# Side-chain requirements of a nanobody against a DUF721 domain-containing protein

The starting design is a 123-residue nanobody (VHH) directed against a DUF721 domain-containing protein from Bacteroidota. All structures and effects described here come from computation, and none from experiment.

Target sequence: MEKKKPTKMDKGMIISAIRLGFGEDVYKQYVEKEIAYSILPEILGPMVCRYIAEVKNRDGKLTIKITSGALKSNLIMQKNVLIIKINEKIGSKFVRDIVFL

Starting design: QVQLQESGGGLVQAGGSLRVSCAASGRTSNIGTMAWFRQAPGKEREFLAAMNRDGSTQYGDSVRGRFTISRDYAKNSVDLQLDGLRPEDTAVYYCAAGYLLIILVGAEFYDYWGQGTQVTVSS

Predicted starting complex, target first:
Amino acid sequence: MEKKKPTKMDKGMIISAIRLGFGEDVYKQYVEKEIAYSILPEILGPMVCRYIAEVKNRDGKLTIKITSGALKSNLIMQKNVLIIKINEKIGSKFVRDIVFL
Amino acid sequence: QVQLQESGGGLVQAGGSLRVSCAASGRTSNIGTMAWFRQAPGKEREFLAAMNRDGSTQYGDSVRGRFTISRDYAKNSVDLQLDGLRPEDTAVYYCAAGYLLIILVGAEFYDYWGQGTQVTVSS
């Protein structure tokens, strides 16, 4: 019911500022790193993220390499929920699809 | 940092009902998901049900329609209602918690565990 109210500049504001200040290529690289090193750990926790070997972005299609078959099966089943939660953290519909390897 | 305490286990006749409860204490503000598992002797821990902080739930296939997960705000607990119990439901029932903002099916994804409560279903 109650919305979360952050006390500092959120990721979406920072990401938007980077896009405006540094252009599209830097923005895409920054967002890819934010997904890998900040956003996914916030969604899944640090323990689960130990099974994530690689995150790559190609025009909004994420490729996530996973070393656990159980985690892979779980995330395939919840792909749409994961996309929604990642984009909420970014502040835009940056991710359009995810492929799990 | 988080302590989980199960209660409500016991002996019940087949066809009966039981309610198990899980109280969480400590630094619980970052807990995103609470789940129930069970383990019978010689078997692996089996996922039963989970509830995310956003209220969404998921059930294991073997218990869907018989078990119901809910939050009791008066007791500050996450409960599992066990209905239509069978002798094969006999197990130690464990509460688990994780930082997960999505529900994952698998014991390895949960950071905190209670000590378990025994449920025994007689025929």
């Amino acid at each position: 019911m109650e919305k979360k109210k952050p006390t500092k500049m959120d990721k979406g504001m920072i990401i938007s500022a980077i896009r405006l200040g540094f252009g599209e290529d830097v923005y895409k690289q920054y967002v890819e790193k934010e997904i890998a090193y900040s956003i996914l750990p916030e969604i899944l926790g640090p323990m689960v993220c130990r099974y994530i070997a690689e995150v790559k972005n190609r025009d909004g299609k994420l490729t996530i390499k996973i070393t656990s078959g159980a985690l892979k099966s779980n995330l395939i089943m919840q792909k749409n929920v994961l996309i929604i939660k990642i984009n909420e953290k970014i502040g835009s519909k940056f991710v359009r699809d995810i492929v799990f390897l | 940092q988080v302590q989980l305490q199960e209660s409500g286990g016991g002996l019940v006749q087949a066809g009966g009902s039981l309610r198990v409860s899980c109280a969480a204490s400590g630094r619980t503000s970052n807990i995103g998901t609470m789940a129930w598992f069970r383990q019978a002797p010689g078997k692996e821990r089996e996922f039963l049900a989970a509830m995310n902080r956003d209220g969404s739930t998921q059930y294991g296939d073997s218990v869907r329609g018989r078990f119901t997960i809910s939050r009791d705000y008066a007791k500050n607990s996450v409960d599992l209602q066990l209905d239509g119990l069978r002798p094969e439901d006999t197990a130690v029932y464990y509460c688990a918690a994780g930082y997960l903002l999505i529900i994952l099916v698998g014991a390895e994804f949960y950071d905190y565990w209670g000590q378990g409560t025994q449920v025994t279903v007689s025929s």

Numbering runs sequentially along each chain and follows no antibody scheme. The nanobody rests its CDR3 loop on a largely helical face of the target. Binder L100 lies against target L44, L101 against I43 and K85, and I102 against L44 and K85. Further along, L104 meets target V48, L71 and N74, while F109 sits among V48, Y51, A70 and L71. The loop's backbone forms hydrogen bonds from L101 to the backbone of target I43, from I103 to Q78 and from V105 to N74. Each mutant is made from, and compared with, the best design so far, called the parent. All substitutions are in the binder.

1. L to K at position 101 with L to M at position 104: probable severe impairment of binding. In the parent, L101 touches target I43 and K85, and L104 lies against V48, L71 and N74. The mutant cannot be placed reliably on the target, so there are no new contacts to explain the loss, and neither substitution can be singled out.

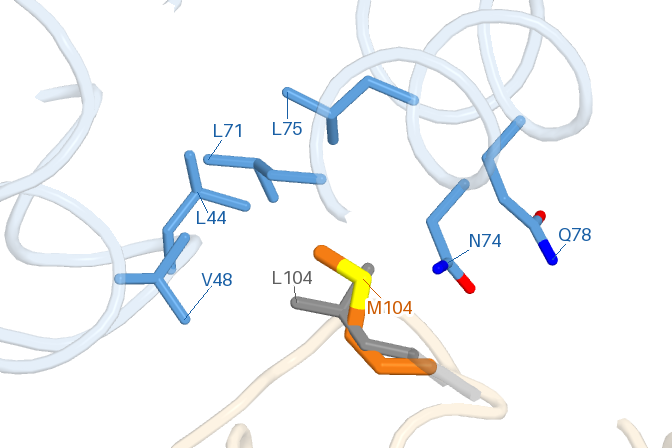
L to M at position 104 beside target V48, L71 and N74, with the old side chain in gray, the new one in orange and target residues in blue. Each close-up shows one of several predicted models, with close polar atoms joined by dashes; the text goes by what most predictions agree on, which may be fewer bonds.

2. When L to S at position 100 and L to M at position 104 are introduced into the parent, predicted binding is improved. S100 still touches target L44, and M104 keeps the leucine's partners. Binder Y99 now reaches target P46, and I102 gains Q78 and V81. A smaller residue at 100 and a more flexible one at 104 may let the loop settle closer, although their contributions cannot be separated. Both are carried forward.

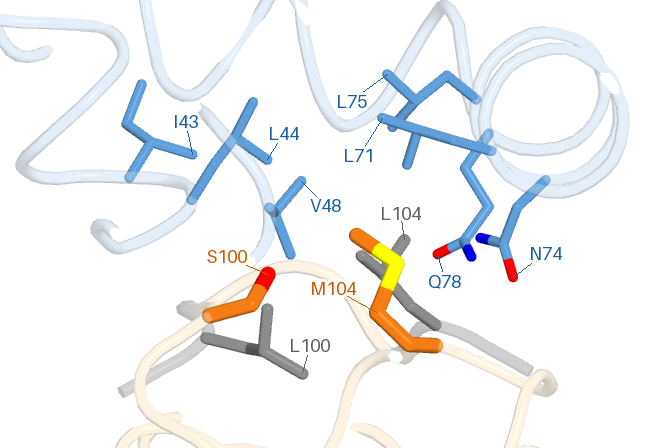
L to S at position 100 and L to M at position 104, near target L44, V48, L71 and N74.

3. The prediction for I to F at position 102 with I to H at position 103 is impaired binding. F102 touches the same target residues as the isoleucine: I43, L44, Q78, V81, L82 and K85. H103 keeps the backbone hydrogen bond to target Q78 and leans against that residue, but loses one the parent makes to N74. The contacts change too little to show which ring is at fault.

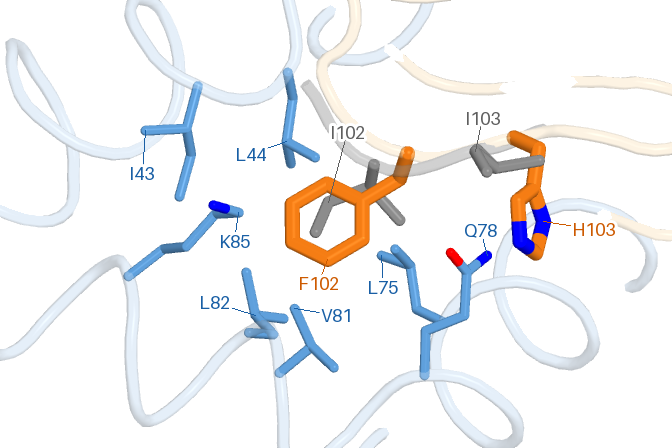
I to F at position 102 and I to H at position 103, near target L44, Q78, L82 and K85.

4. Introduced into this binder, I to L at position 102 is predicted to improve binding. The leucine retains only target Q78, L82 and K85, and the backbone bond from binder I103 to target N74 disappears, so the contacts do not explain the gain. Leucine branches one carbon further from the backbone than isoleucine and may fit this hydrophobic site with less strain. The mutant becomes the parent.

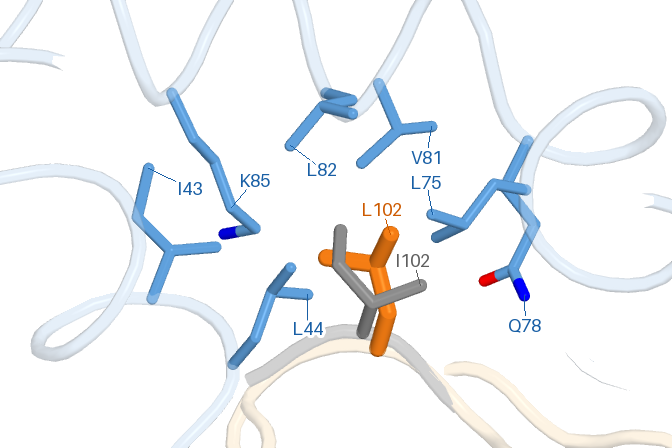
I to L at position 102, near target Q78, V81, L82 and K85.

5. Y to P at position 99, F to Y at position 109 and Y to P at position 110: probable large loss of binding. In the parent, Y99 touches target P46, F109 occupies the patch around Y51 and L71, and Y110 grazes M47. No dependable complex emerges for the mutant. Prolines restrict the backbone and could distort both ends of CDR3, but the three changes cannot be disentangled. The parent stands.

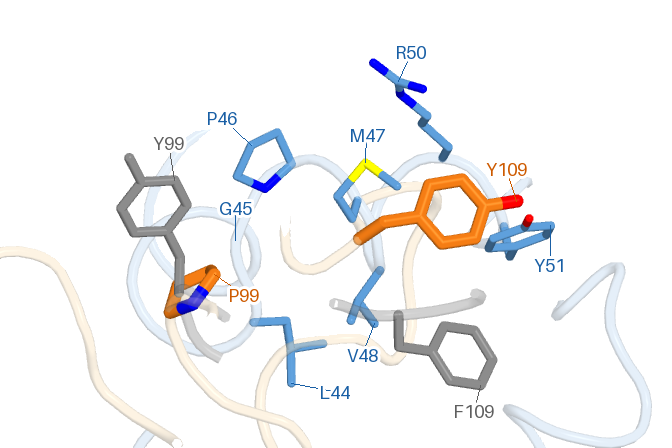
F to Y at position 109 and Y to P at position 99 near target P46, V48 and Y51, with the mutant laid onto the parent's pose.

6. With S to Y at position 100, L to N at position 102 and M to V at position 104, predicted binding is greatly weakened. The nanobody moves, and Y100 trades target L44 for K85. N102 only brushes target N74 and Q78, and V104 leaves V48 and L71. The backbone bonds from binder 101, 103 and 105 are all lost. New contacts from binder Y99 to target L44 and G45, and from D111 to the backbone of M47, apparently cannot replace this hydrophobic core.

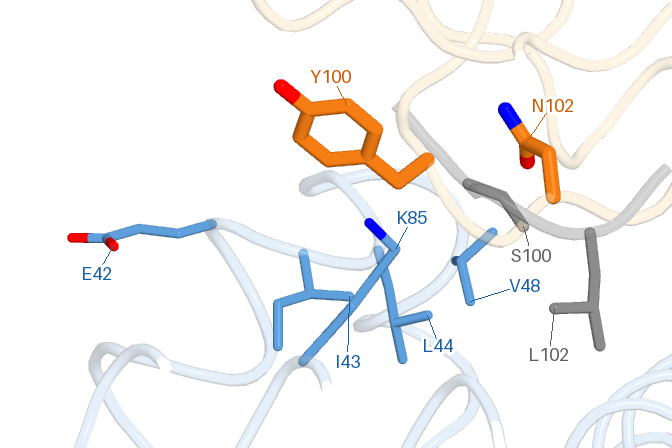
L to N at position 102 and S to Y at position 100 near target I43, L44 and K85, with the parent laid onto the new pose.

7. Modelling of L to V at position 101 with L to S at position 102 gives strongly impaired binding. The two leucines cover target I43, Q78, L82 and K85, and without them no convincing arrangement is found. Both replacements are shorter and serine is polar, so the loss of buried nonpolar surface is a plausible cause.

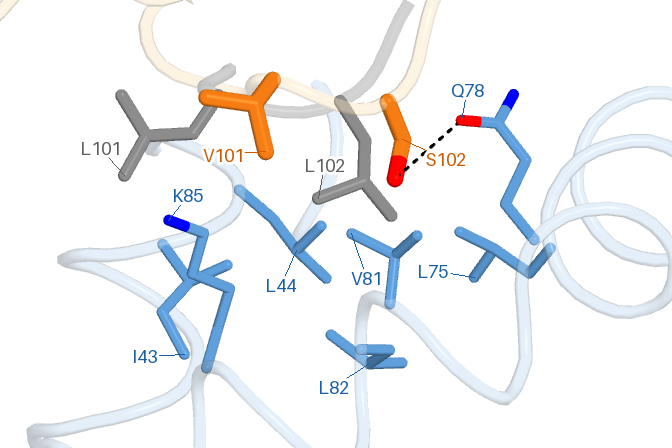
L to V at position 101 and L to S at position 102, near target I43, Q78, L82 and K85.

8. On its own, L to G at position 102 is predicted to impair binding severely. Glycine gives up target L82 and K85 and only skims N74 and Q78. The binder repositions, with its L101 moving onto target L44 and L82, while the backbone bonds to I43 and Q78 break. This single change suggests that the side chain at 102 holds the loop in register.

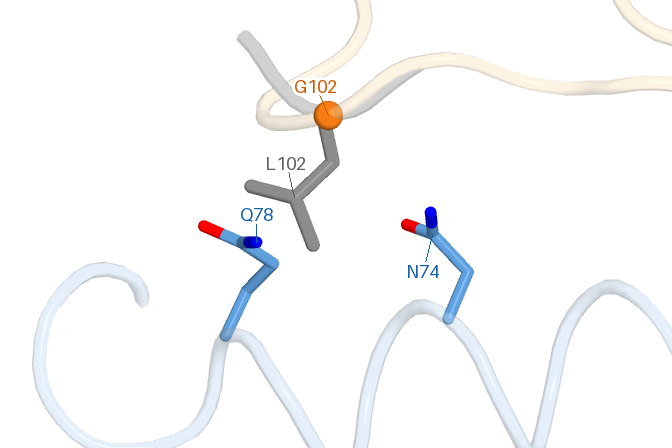
L to G at position 102 near target N74 and Q78, with the parent laid onto the new pose.

9. D to G at position 54, S to D at position 100 and G to D at position 106: probable severe impairment. D54, in CDR2, forms a salt bridge with target K85 in the parent. G54 cannot, and D100 takes over that pairing in an altered pose, while D106 finds no lasting partner. Binder L101 loses target I43, and L102 loses Q78. The relocated salt bridge appears to be a poor exchange for the original seating of CDR3.

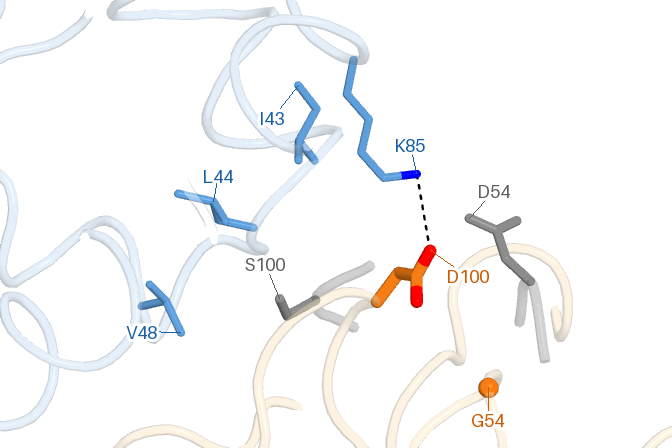
S to D at position 100 and D to G at position 54, with target I43, L44 and K85.

10. When S to L at position 100 and L to G at position 102 are introduced, modelled binding is weakened. The binder again sits differently: L100 moves to target V48, G102 makes a backbone hydrogen bond to N74, and L101 leaves I43. The loss is smaller than with G102 alone, so leucine at 100 may partly replace the missing hydrophobic bulk. The parent is retained.

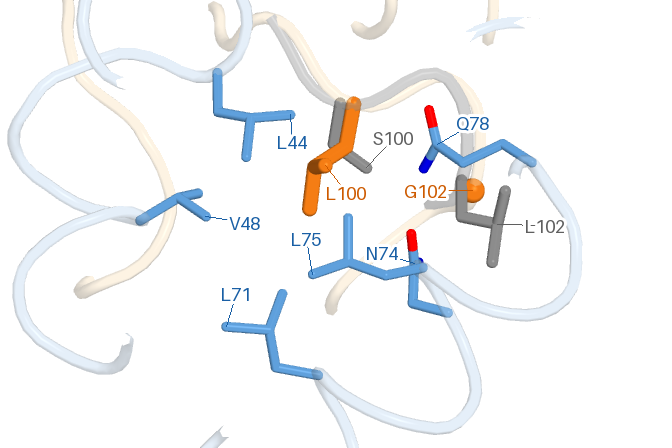
S to L at position 100 and L to G at position 102 near target L44, V48 and N74, with the parent laid onto the new pose.

11. The computed result for F to V at position 109 is impaired binding. Valine keeps target V48 and Y51 and picks up M47, but no longer reaches A70 or L71. Binder I103 and V105 gain contacts with target N74 as M104 loses its own. The smaller side chain probably leaves part of the patch uncovered.

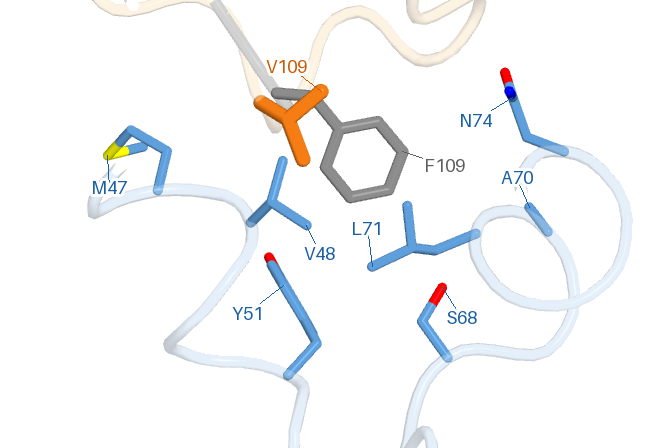
F to V at position 109, among target V48, Y51, A70 and L71.

12. In this binder, E to G at position 108 is expected to impair binding. E108 only lightly contacts target M47, Y51 and A70, and glycine keeps just the trace of contact with M47. Binder L102 and I103 even gain contacts, so the interface offers little explanation. Glycine may make the loop too flexible beside F109.

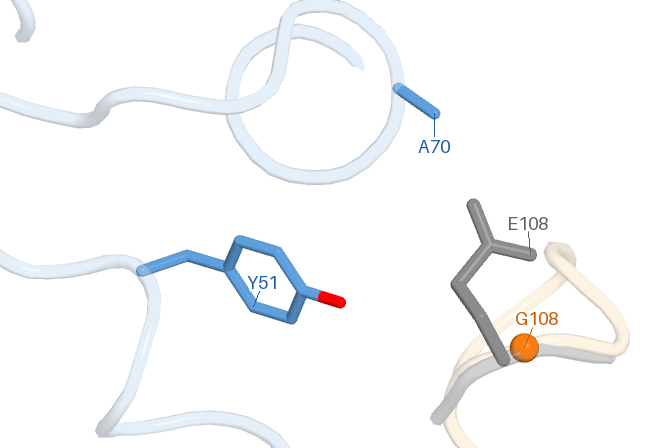
E to G at position 108, beside target Y51 and A70.

13. F to Y at position 109: probable large impairment. The added hydroxyl forms a hydrogen bond with target S68, but the ring loses A70, and binder M104 and V105 both lose their hold on target N74. Accommodating the polar tip seems to disturb the neighbouring loop. With the valine result, this suggests a site that suits a large, wholly nonpolar ring.

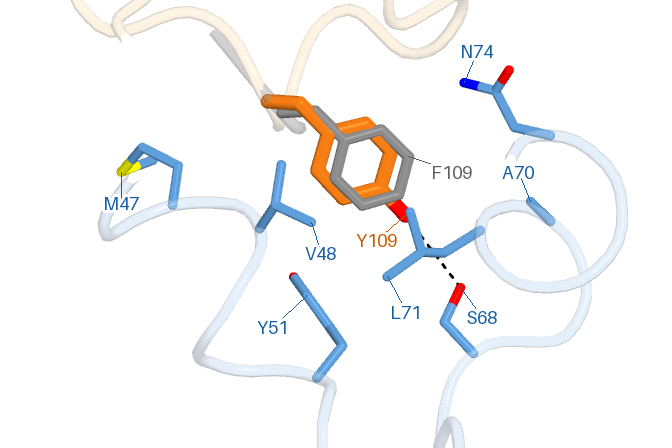
F to Y at position 109, among target Y51, S68, A70 and L71.

14. When D to E at position 54 and L to Y at position 102 enter the parent, predicted binding is much weakened. Both original residues contact target K85, and the mutant yields no trustworthy placement. Glutamate preserves the charge, whereas tyrosine puts a bulky ring with a polar tip beside target L82. The tyrosine is the likelier cause, though it is not tested alone.

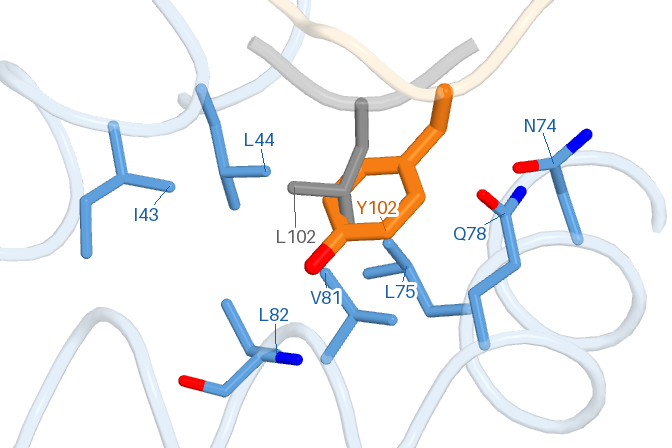
L to Y at position 102, near target L44, Q78, V81 and L82.

15. The prediction for V to Y at position 105 with D to Y at position 111 is greatly impaired binding. Y105 lies against target N74 and M77 but lacks the valine's backbone bond to N74, which binder M104 also stops touching. Y111 contacts target M47, as the aspartate does. The disturbance around N74 may account for the loss, and neither substitution is kept.

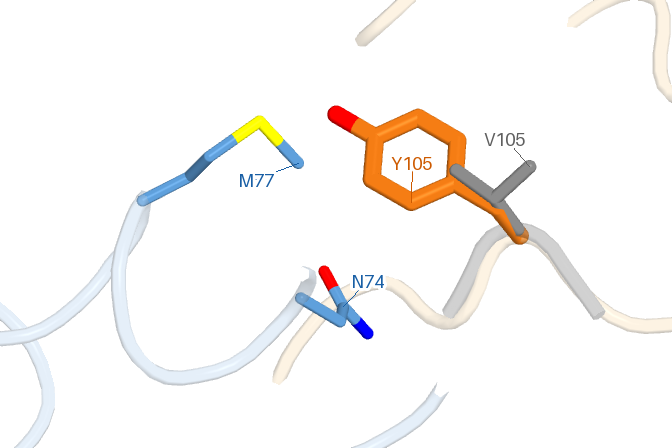
V to Y at position 105, beside target N74 and M77.

16. Introduced together, G to N at position 32, L to K at position 101 and Y to F at position 110 are predicted to improve binding. Position 32, in CDR1, stays clear of the target, and F110 grazes target M47 as before. K101 keeps the backbone bond to target I43 and the contacts with I43 and K85, presumably through its aliphatic stem, despite approaching the positive charge of K89. Binder L102 gains target V81, and E108 settles against Y51. No single substitution can be credited, but the lysine, also present in the first mutant, is tolerated in this background. All three are carried forward.

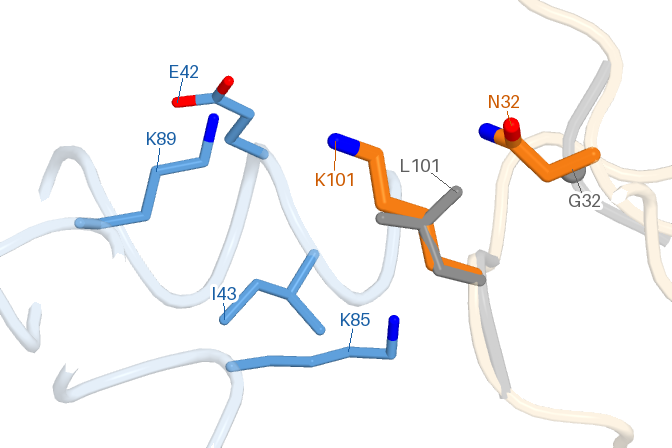
L to K at position 101 and G to N at position 32, with target I43, K85 and K89.

17. S to F at position 100, I to H at position 103 and F to Y at position 110: probable severe impairment. F100 spreads across target I43, L44, L75, Q78 and K85 in a rearranged complex, and binder K101 loses I43 and K85. H103 gives up the backbone bond to target Q78, which passes to K101, while Y110 still brushes M47. The phenylalanine appears to compete for the site that L102 occupies in the parent.

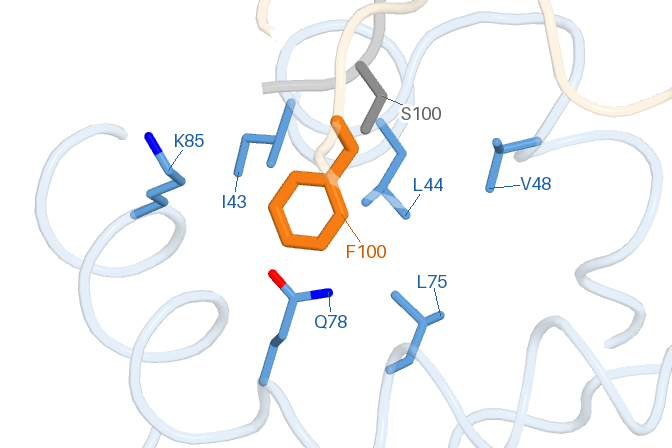
S to F at position 100, among target I43, L44, Q78 and K85.

18. When S to Y at position 100 is introduced alone, modelled binding is greatly weakened. The serine sits against target L44, and with tyrosine no credible complex is obtained. Together with the earlier aromatic mutants at this position, this suggests that there is too little room for a ring.

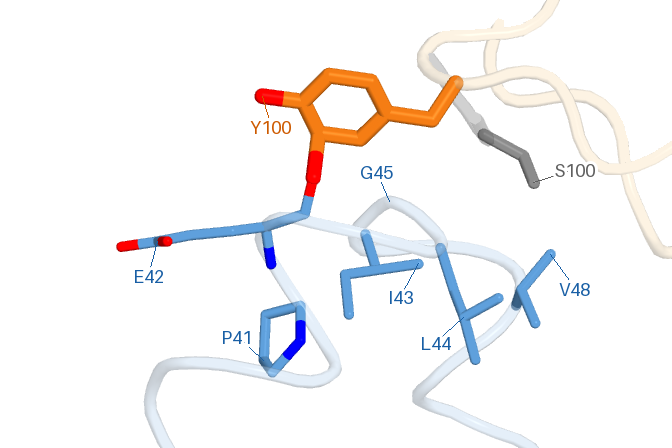
S to Y at position 100, beside target I43, L44 and G45.

19. The computed result for S to F at position 29 is essentially unaltered binding. Neither side chain at this CDR1 position makes a persistent contact with the target, which is consistent with the neutral outcome. The substitution is not adopted.

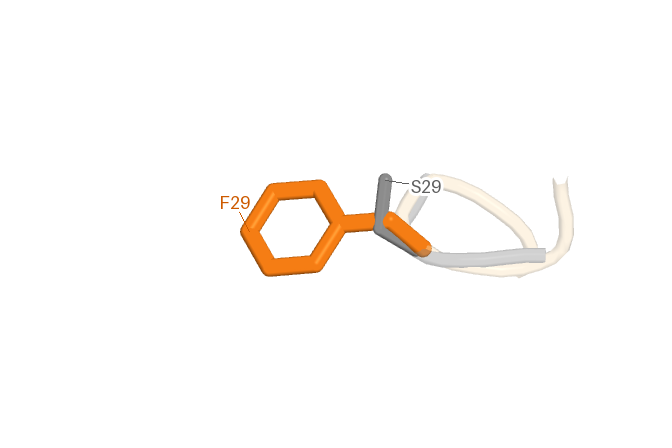
S to F at position 29, with no target residue close enough to be drawn.

The best design overall is mutant 16, which has a confidently modelled interface and is predicted to bind far better than the starting design. It carries N32, S100, K101, L102, M104 and F110.

Final design: QVQLQESGGGLVQAGGSLRVSCAASGRTSNINTMAWFRQAPGKEREFLAAMNRDGSTQYGDSVRGRFTISRDYAKNSVDLQLDGLRPEDTAVYYCAAGYSKLIMVGAEFFDYWGQGTQVTVSS

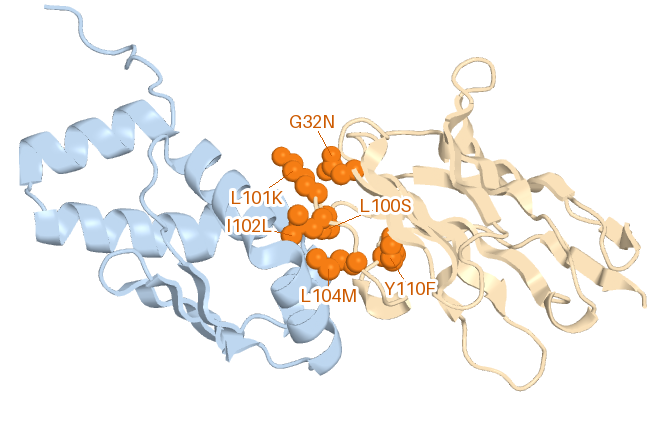
The final complex, with the target in pale blue, the binder in pale orange and the side chains that differ from the start as orange spheres.

For this target, the predictions favor a CDR3 that covers two neighbouring hydrophobic patches. Binder position 102 serves the patch formed by target L44, Q78, V81, L82 and K85, and leucine suits it best of the residues tried. Position 109 serves the patch formed by V48, Y51, A70 and L71, and prefers phenylalanine to either valine or tyrosine. Between them, methionine or leucine at 104 lies against target V48, L71 and N74. Serine fits at 100, and a long side chain, leucine or lysine, is accepted at 101. The favored designs also keep the backbone hydrogen bonds from binder 101, 103 and 105 to target I43, Q78 and N74.

The predictions disfavor an aromatic ring at 100, glycine at 102 or 108, and a hydroxyl on the ring at 109. Polar or aromatic residues at 102, histidine at 103, tyrosine at 105 and prolines at the ends of CDR3 are also suspect, though they appear only in combinations. A new hydrogen bond, salt bridge or broader contact brings no predicted benefit here when it comes with a disturbance of the rest of the loop.